Side-chain replacements in a minibinder for 7,8-dihydroneopterin aldolase

Target, 7,8-dihydroneopterin aldolase from Alphaproteobacteria: MAPKARSSRAAPQNLRRVFIRDLTLEAQIGIYPKERKRPQRVIVSIDMMVKEDRRPHGDEIAGVVSYEEAVHVAEAIASSGHINLVETLAERVAEACLKDRRVVSVRVRVEKPDIFRQAAGVGVEIERKRPGAARPERR

Starting binder, 68 residues: QDVSFKEIVKNYKKAKELNKRIEKLAKKLPPKKIKRAEKLLKEFRENALTPNAKKKYEEAEKAVKELE

Here is the predicted structure of the unmutated complex.
């Protein structure tokens, strides 16, 4: 009997991007003395890659990852007290988004729009995937 | 042990409340006296996404209350 050839490829998983673009918040952020005294504008963008449910949603909100809740999370983190680095704000937002197991990865950008008049903003953008999985390095 | 978005928001709102109480204390107390409360608030914020959030909140809140 000849050995059966079998595909070992997993079925493709459909992903949906759920995003918040350019959310303006106020945060006490930065390491300079004047930044510790008063909040400044920050602009937060969040892009979540979310596993699609194989069933139709039936036009109901219970079946989707809520961008409204993600906005509330970002607002709460930004307002929770002084933050030294924009990287820390981005990391906290990314980690919070990944607490929903349907979120397989998240990209977070945090900008300070008021630092240089020649620039629309400066900041960081990070991408994070669910912890604990073996991962290939990607650039 | 997952933490819901609503629970995350709740924890960070608690951190905001404690931060406001510490800021009020900082207006009338020297930095040395509030240092431990500030450290415990930092630890709570670092644990706001973990199952330890409740314990860390209680430690920070107690330290703030002792100064009030």
């Amino acid at each position: 009997m000849a050995p059966k050839a079998r595909s070992s490829r997993a079925a493709p998983q459909n992903l949906r991007r759920v995003f918040i673009r350019d959310l303006t918040l106020e945060a006490q952020i930065g390491i300079y003395p004047k930044e510790r005294k008063r909040p400044q504008r920050v602009i937060v963008s969040i892009d979540m890659m979310v596993k699609e449910d194989r069933r139709p949603h039936g036009d109901e909100i219970a079946g989707v990852v809520s961008y409204e809740e993600a906005v509330h999370v970002a607002e709460a983190i930004a307002s929770s007290g002084h933050i030294n680095l924009v990287e820390t704000l981005a990391e906290r937002v990314a980690e919070a988004c990944l607490k929903d197991r349907r979120v397989v990865s998240v990209r977070v950008r945090v900008e300070k729009p008021d630092i240089f008049r020649q620039a629309a903003g400066v900041g960081v953008e990070i991408e994070r995937k669910r912890p604990g999985a073996a991962r290939p390095e990607r650039r | 042990q997952d933490v819901s978005f609503k629970e995350i928001v709740k924890n960070y709102k608690k951190a905001k409340e404690l931060n406001k109480r510490i800021e009020k204390l900082a207006k009338k107390l020297p930095p040395k006296k509030i240092k431990r409360a500030e450290k415990l608030l930092k630890e709570f914020r670092e644990n706001a996404l973990t199952p330890n959030a409740k314990k860390k909140y209680e430690e920070a809140e107690k330290a703030v209350k002792e100064l009030e």

The target site is largely helical. Its nonpolar residues Ala70, Val73, Ala76, Ile77, Ala96 and Cys97 lie among polar ones, including Glu69, His72, Ser79, Ser80, Arg92, Glu95, Lys99 and Arg101. The starting binder meets it with Phe5, Ile8, Val9, Tyr12 and Lys16 in helix 1, Arg45 in helix 2, and Asp2 and Leu49 in loops.

All structures and outcomes described here are computed, and none has been measured. Each step is compared with the template, the best design up to that point.

Step 1. Phe5→Leu changes a binder ring that rests against target Glu69, Ala70, Val73, Cys97 and Asp100. The replacement is predicted to destabilize the complex and is dropped. Leucine keeps only Glu69, and binder Ile8 loses target Val73. The shorter, branched side chain probably cannot reach across the nonpolar patch.

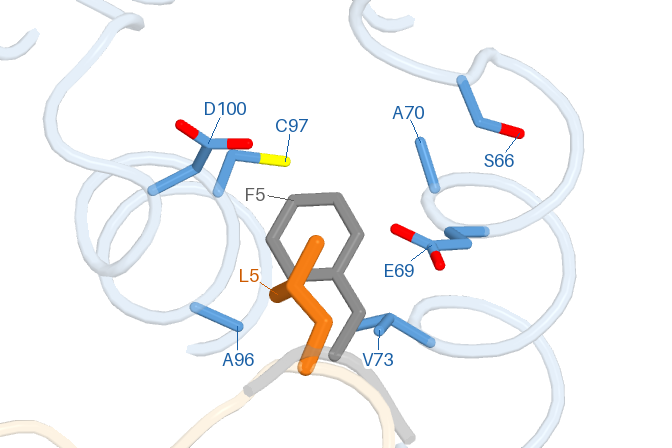
Phe5→Leu, with the old side chain in gray, the new one in orange, and target residues including Glu69, Val73 and Cys97 in blue. Here and below, any dashes link polar atoms that lie close in one sampled model; only those that persist from model to model count as bonds in the text.

Step 2. Tyr12→His/Lys16→Leu/Glu46→Leu alters the binder's contacts with target Ala76, Ile77 and Ser80 (Tyr12) and Ser79 (Lys16); Glu46, in helix 2, has no regular partner. The result is a predicted loss, and the template stands. The binder shifts, with His12 hydrogen bonding to target Glu75 and leaving Ile77, while both leucines only graze the surface. The new bond may not repay the lost packing, although no single replacement can be blamed.

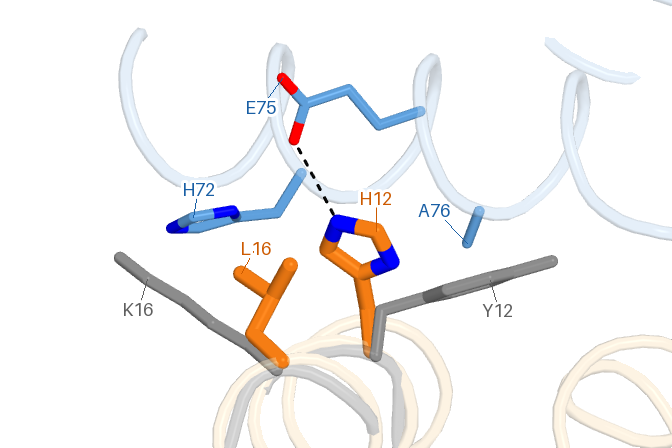
Tyr12→His/Lys16→Leu near target His72, Glu75 and Ala76, with the old binder laid onto the new pose.

Step 3. Ala15→Lys puts a long, charged side chain where binder helix 1 lightly brushes target Ser80. It is predicted to diminish binding sharply and is discarded. The binder can no longer be placed reliably, so new contacts are unknown. A charge may be hard to accommodate at this spot.

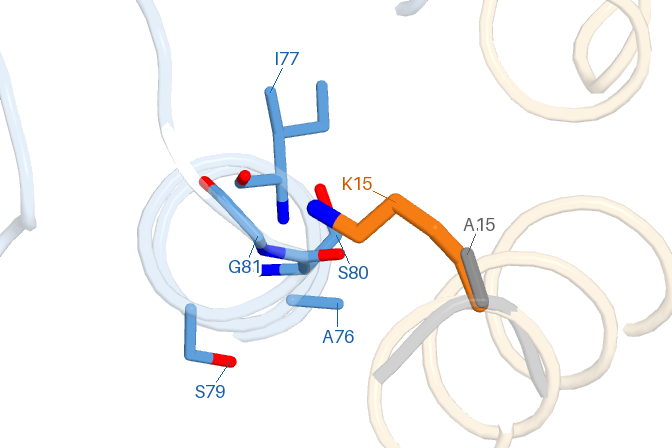
Ala15→Lys near target Ile77, Ser80 and Gly81, with the variant laid onto the earlier design's pose.

Step 4. Ile8→Trp enlarges a binder residue seated against target Val73, Ala96 and Lys99. A large predicted loss follows, and Ile8 stays. No dependable binding geometry emerges; the indole is plausibly too large for the space that isoleucine fills.

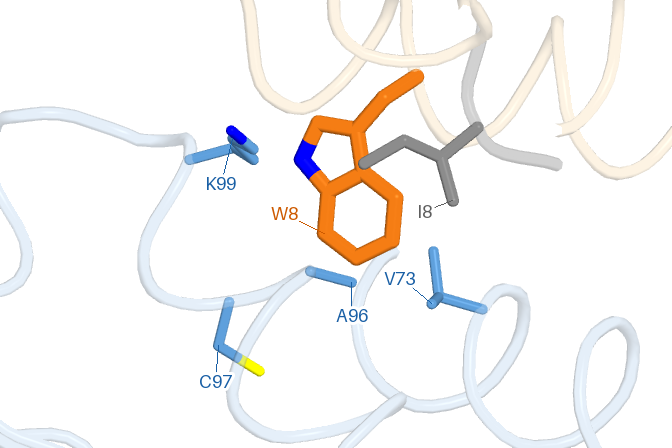
Ile8→Trp beside target Val73, Ala96, Cys97 and Lys99.

Step 5. Asp2→Ala/Ala15→Thr/Glu46→Tyr changes the binder's salt-bridge partner for target Arg101, its light contact with Ser80, and a residue with no steady contact. The set is predicted to destabilize the complex severely and is not kept. The binder's position becomes uncertain, and the effects of the three replacements cannot be separated.

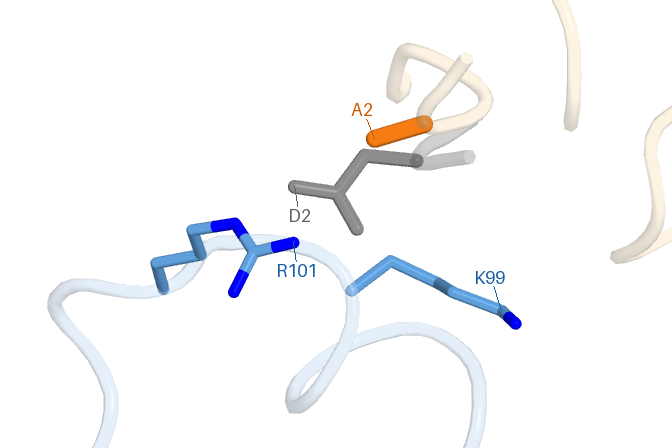
Asp2→Ala beside target Lys99 and Arg101.

Step 6. Tyr12→Thr exchanges the binder ring covering target Ala76, Ile77 and Ser80 for a small polar group. The predicted loss is large, so Tyr12 remains. The complex has no well-defined arrangement, perhaps because threonine cannot span the surface that the ring covers.

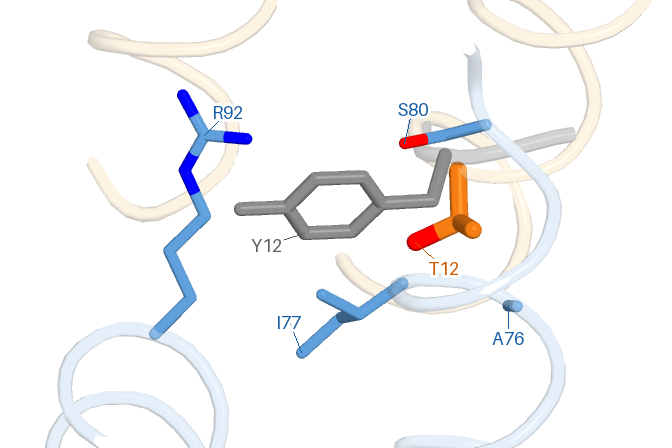
Tyr12→Thr near target Ala76, Ile77, Ser80 and Arg92, with the variant laid onto the earlier design's pose.

Step 7. Val9→Tyr introduces a ring where the binder meets target His72, Val73 and Ala76. It is predicted to diminish binding greatly and is dropped. Tyrosine retains His72 and Val73, but the hydrogen bonds from binder Arg45 to target Ser80 and from the binder's Leu49 backbone to target Lys99 disappear. The added bulk may disturb how the whole binder sits.

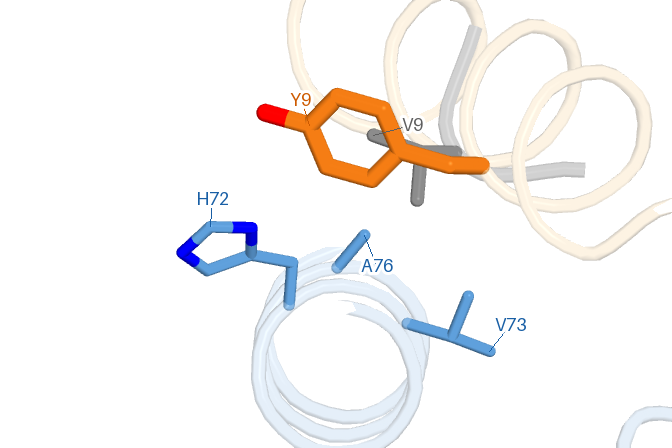
Val9→Tyr beside target His72, Val73 and Ala76.

Step 8. Asp2→Glu lengthens the binder side chain paired with target Arg101. Predicted binding is essentially unchanged, and the template keeps Asp2. Glutamate forms the same salt bridge, suggesting that this loop accommodates either length of acid.

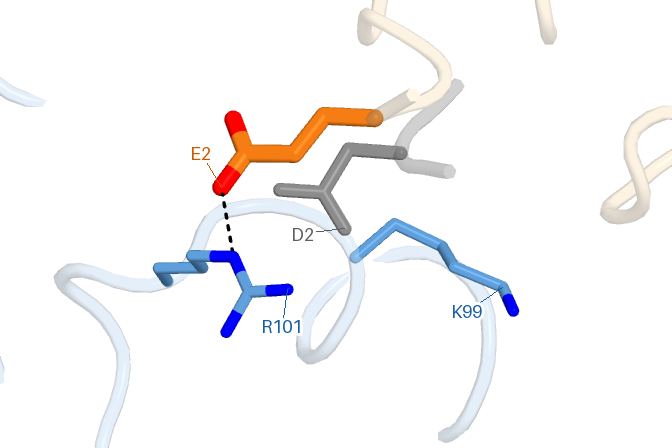
Asp2→Glu beside target Lys99 and Arg101.

Step 9. Phe5→Met places a flexible chain where the binder ring contacts target Glu69, Ala70, Val73, Cys97 and Asp100. It is predicted to stabilize the complex and enters the template. Met5 lies against Glu69, Val73 and Ala96, binder Asp2 switches from target Arg101 to Lys99, and binder Leu49 gains target Arg92. Longer than leucine and unbranched, methionine probably adapts better to this patch than either leucine or a rigid ring.

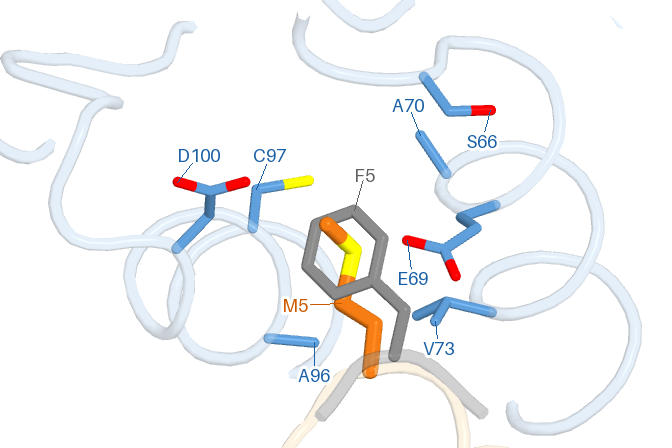
Phe5→Met among target residues including Glu69, Val73, Ala96 and Cys97.

Step 10. Asp2→Tyr/Lys16→Leu/Leu49→Lys changes binder residues that contact, respectively, target Lys99, Ser79, and the group of Arg92, Glu95, Ala96 and Lys99. The combination brings a large predicted loss and is discarded. No trustworthy placement is obtained. Removing a salt bridge and adding positive charge near Arg92 and Lys99 could both contribute, but neither is tested alone.

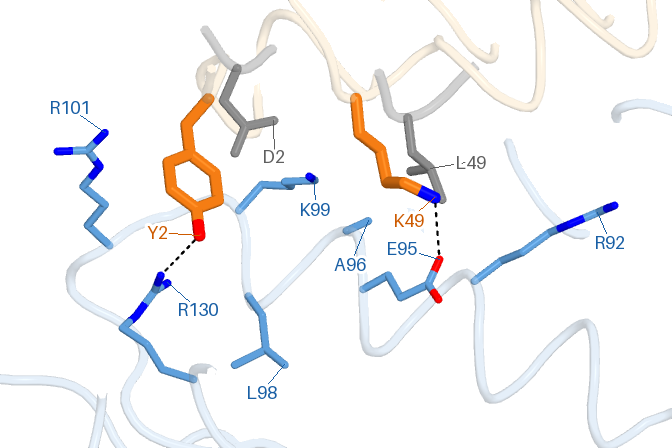
Leu49→Lys and Asp2→Tyr with target residues including Arg92, Glu95, Lys99 and Arg101.

Step 11. Val9→Trp puts the largest side chain at the binder position touching target His72 and Val73. It is predicted to destabilize the complex markedly, and the template is retained. Tryptophan finds no additional partner, and binder Leu49 loses target Arg92. As with tyrosine, space appears to be limiting.

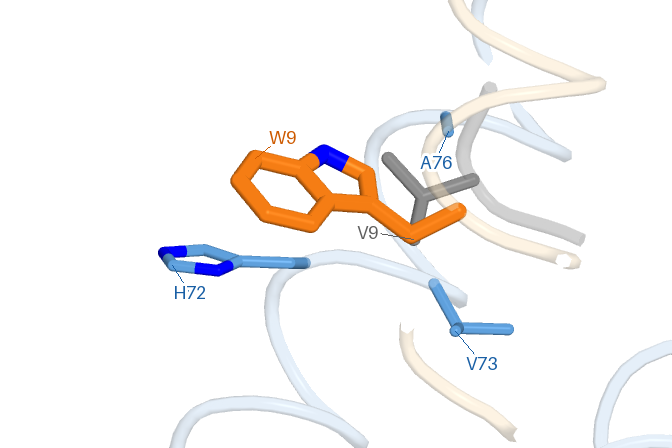
Val9→Trp beside target His72, Val73 and Ala76.

Step 12. Val9→Thr swaps a methyl for a hydroxyl at the same binder position, next to target His72 and Val73. This is predicted to boost binding and is carried forward. Thr9 keeps His72 and hydrogen bonds to the Val73 backbone. Binder Met5 gains target Cys97, binder Ile8 regains Val73, and binder Lys6 forms a salt bridge with target Glu69. Threonine likely suits the position because it adds a polar bond without adding bulk.

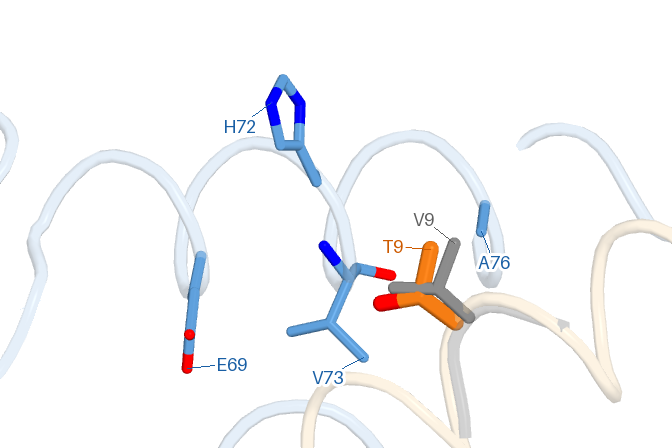
Val9→Thr beside target Glu69, His72, Val73 and Ala76.

Step 13. Ala15→Gly removes the binder methyl that skims target Ser80. The outcome is a large predicted loss, and the replacement is dropped. Gly15 remains near Ser80, but binder Arg45 loses hydrogen bonds to that serine and to the target's Gly81 backbone. Glycine may loosen the helix or remove nonpolar support needed here.

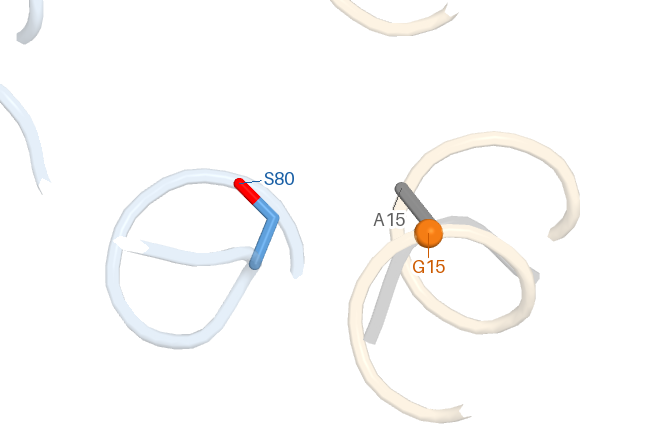
Ala15→Gly beside target Ser80.

Step 14. Lys13→Arg conserves the charge of a binder helix 1 residue in marginal contact with target Ala76. The prediction is neutral, and Lys13 stays. Arginine only grazes target His72 and Ala76, probably too lightly to matter.

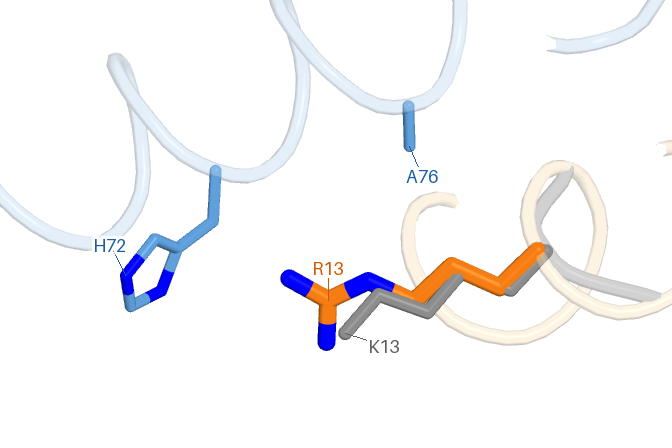
Lys13→Arg beside target His72 and Ala76.

Step 15. Leu49→Thr alters the binder loop residue that lies against target Arg92, Glu95 and Ala96 and bonds through its backbone to Lys99. Predicted stability is about the same, so the template keeps leucine. Threonine preserves the backbone bond and hydrogen bonds to Glu95, while binder Asp2 loses its salt bridge to Lys99. The new bond may roughly offset the lost contacts.

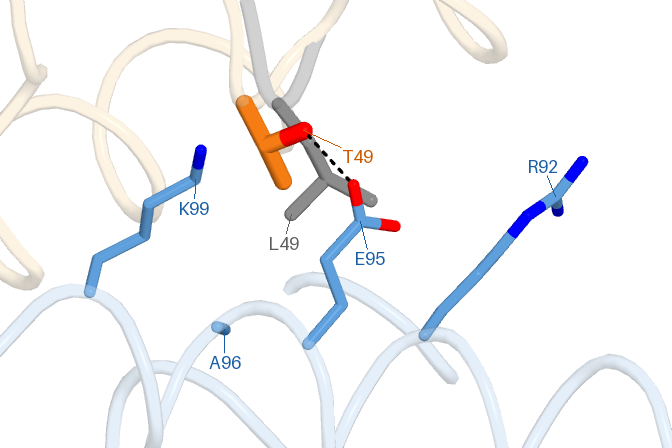
Leu49→Thr beside target Arg92, Glu95, Ala96 and Lys99.

Step 16. Glu23→Ala removes a charge from a part of binder helix 1 with no persistent target contact. No appreciable change in binding is predicted, and the replacement is not adopted. Alanine is likewise clear of the target, which presumably explains the result.

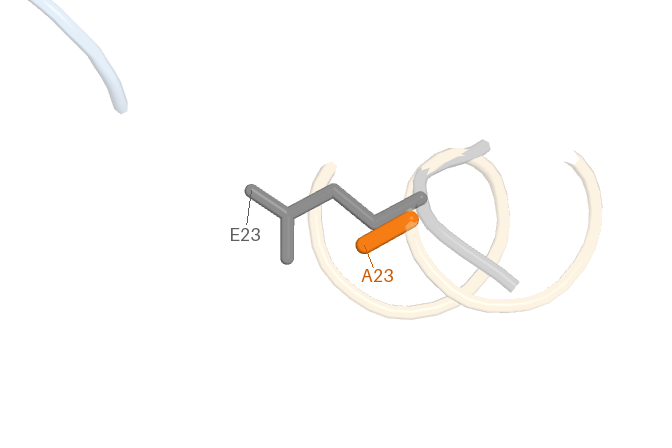
Glu23→Ala, with no target residue close enough to be drawn.

Step 17. Gln1→Ser/Ala15→Ile/Lys16→Gly changes the binder's free first residue, its light contact with target Ser80, and its contact with target Ser79. The set yields a predicted gain and becomes the template. Ile15 now sits firmly against Ser80, Gly16 brushes Ser79 and Ser80, and binder Ser1 stays free. Binder Thr9 and Leu49 add packing with target Val73 and Lys99, respectively, although binder Tyr12 leaves Ser80 and binder Arg45 loses hydrogen bonds to target Ser80 and Gly81. Fuller nonpolar packing at position 15 is a plausible cause, but no variant isolates it.

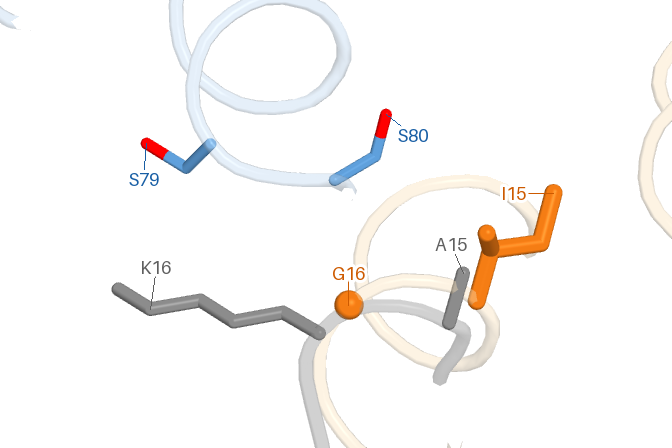
Ala15→Ile/Lys16→Gly beside target Ser79 and Ser80.

Step 18. Lys6→Arg/Lys24→Glu/Ala60→Val changes the binder's partner for target Glu69 and two residues, in helices 1 and 3, without steady target contacts. Predicted binding holds level, and the template is unchanged. Arg6 maintains the salt bridge while the other two remain off the interface, so the target probably sees much the same surface.

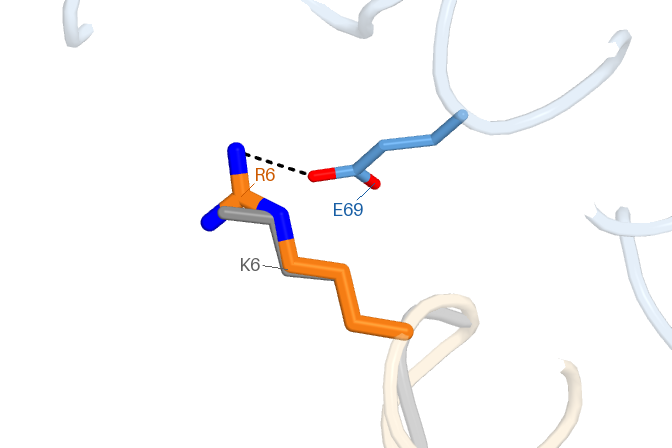
Lys6→Arg beside target Glu69.

Step 19. Lys6→Arg alone changes the binder lysine that leans on target Glu69 and pairs with its charge. The prediction is again neutral, and Lys6 is kept. The salt bridge persists with less packing, suggesting that either positive side chain serves.

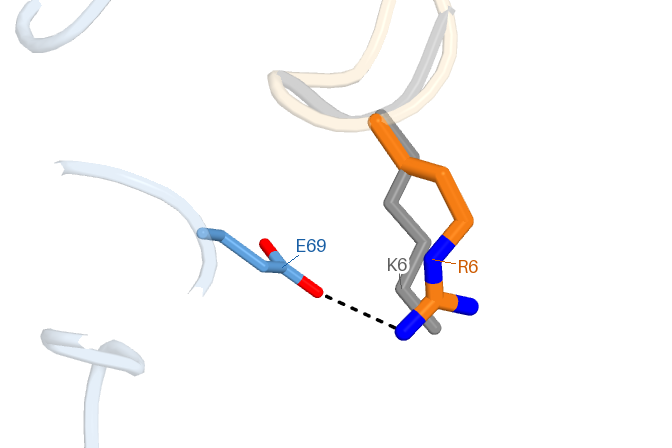
The single replacement Lys6→Arg beside target Glu69.

The best design is the template from step 17, which carries Gln1→Ser/Phe5→Met/Val9→Thr/Ala15→Ile/Lys16→Gly. It shows a large predicted gain over the starting binder, and its interface is modelled with confidence.

Final binder: SDVSMKEITKNYKKIGELNKRIEKLAKKLPPKKIKRAEKLLKEFRENALTPNAKKKYEEAEKAVKELE

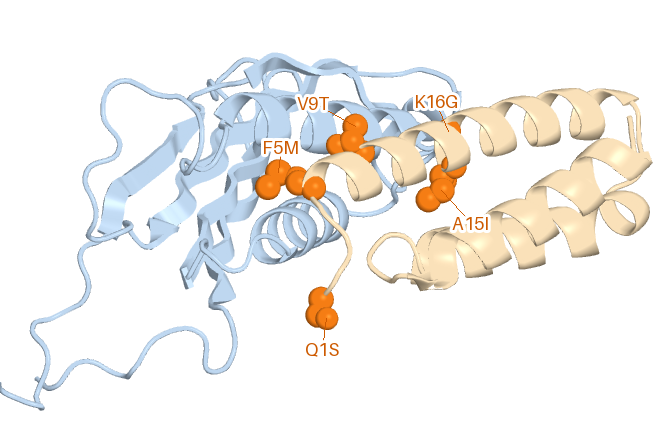
The whole final complex, with the target in pale blue, the binder in pale orange, and side chains that differ from the start as orange spheres.

The predictions favor a binder that lays one helical face along the target's nonpolar patch, with side chains closely matched to the available space. Binder positions 5, 8, 9 and 12 carry this face. They call for flexible methionine against target Val73 and Cys97, isoleucine against Val73 and Ala96, compact threonine bonded to the Val73 backbone, and tyrosine over Ala76 and Ile77. Position 15 appears to prefer a nonpolar side chain facing target Ser80, although isoleucine is tested only together with Ser1 and Gly16.

The edges allow more choice. Either acid at binder position 2 pairs with target Arg101, the partner of Asp2 in the final model, and lysine or arginine at 6 pairs with target Glu69. Leucine or threonine serves at 49 beside target Glu95. Binder Arg45 bonds to the target's Ser80 backbone, but it is never replaced, so its contribution is untested. The predictions disfavor leucine at 5, tryptophan at 8, large aromatic rings at 9, threonine at 12, and lysine or glycine at 15.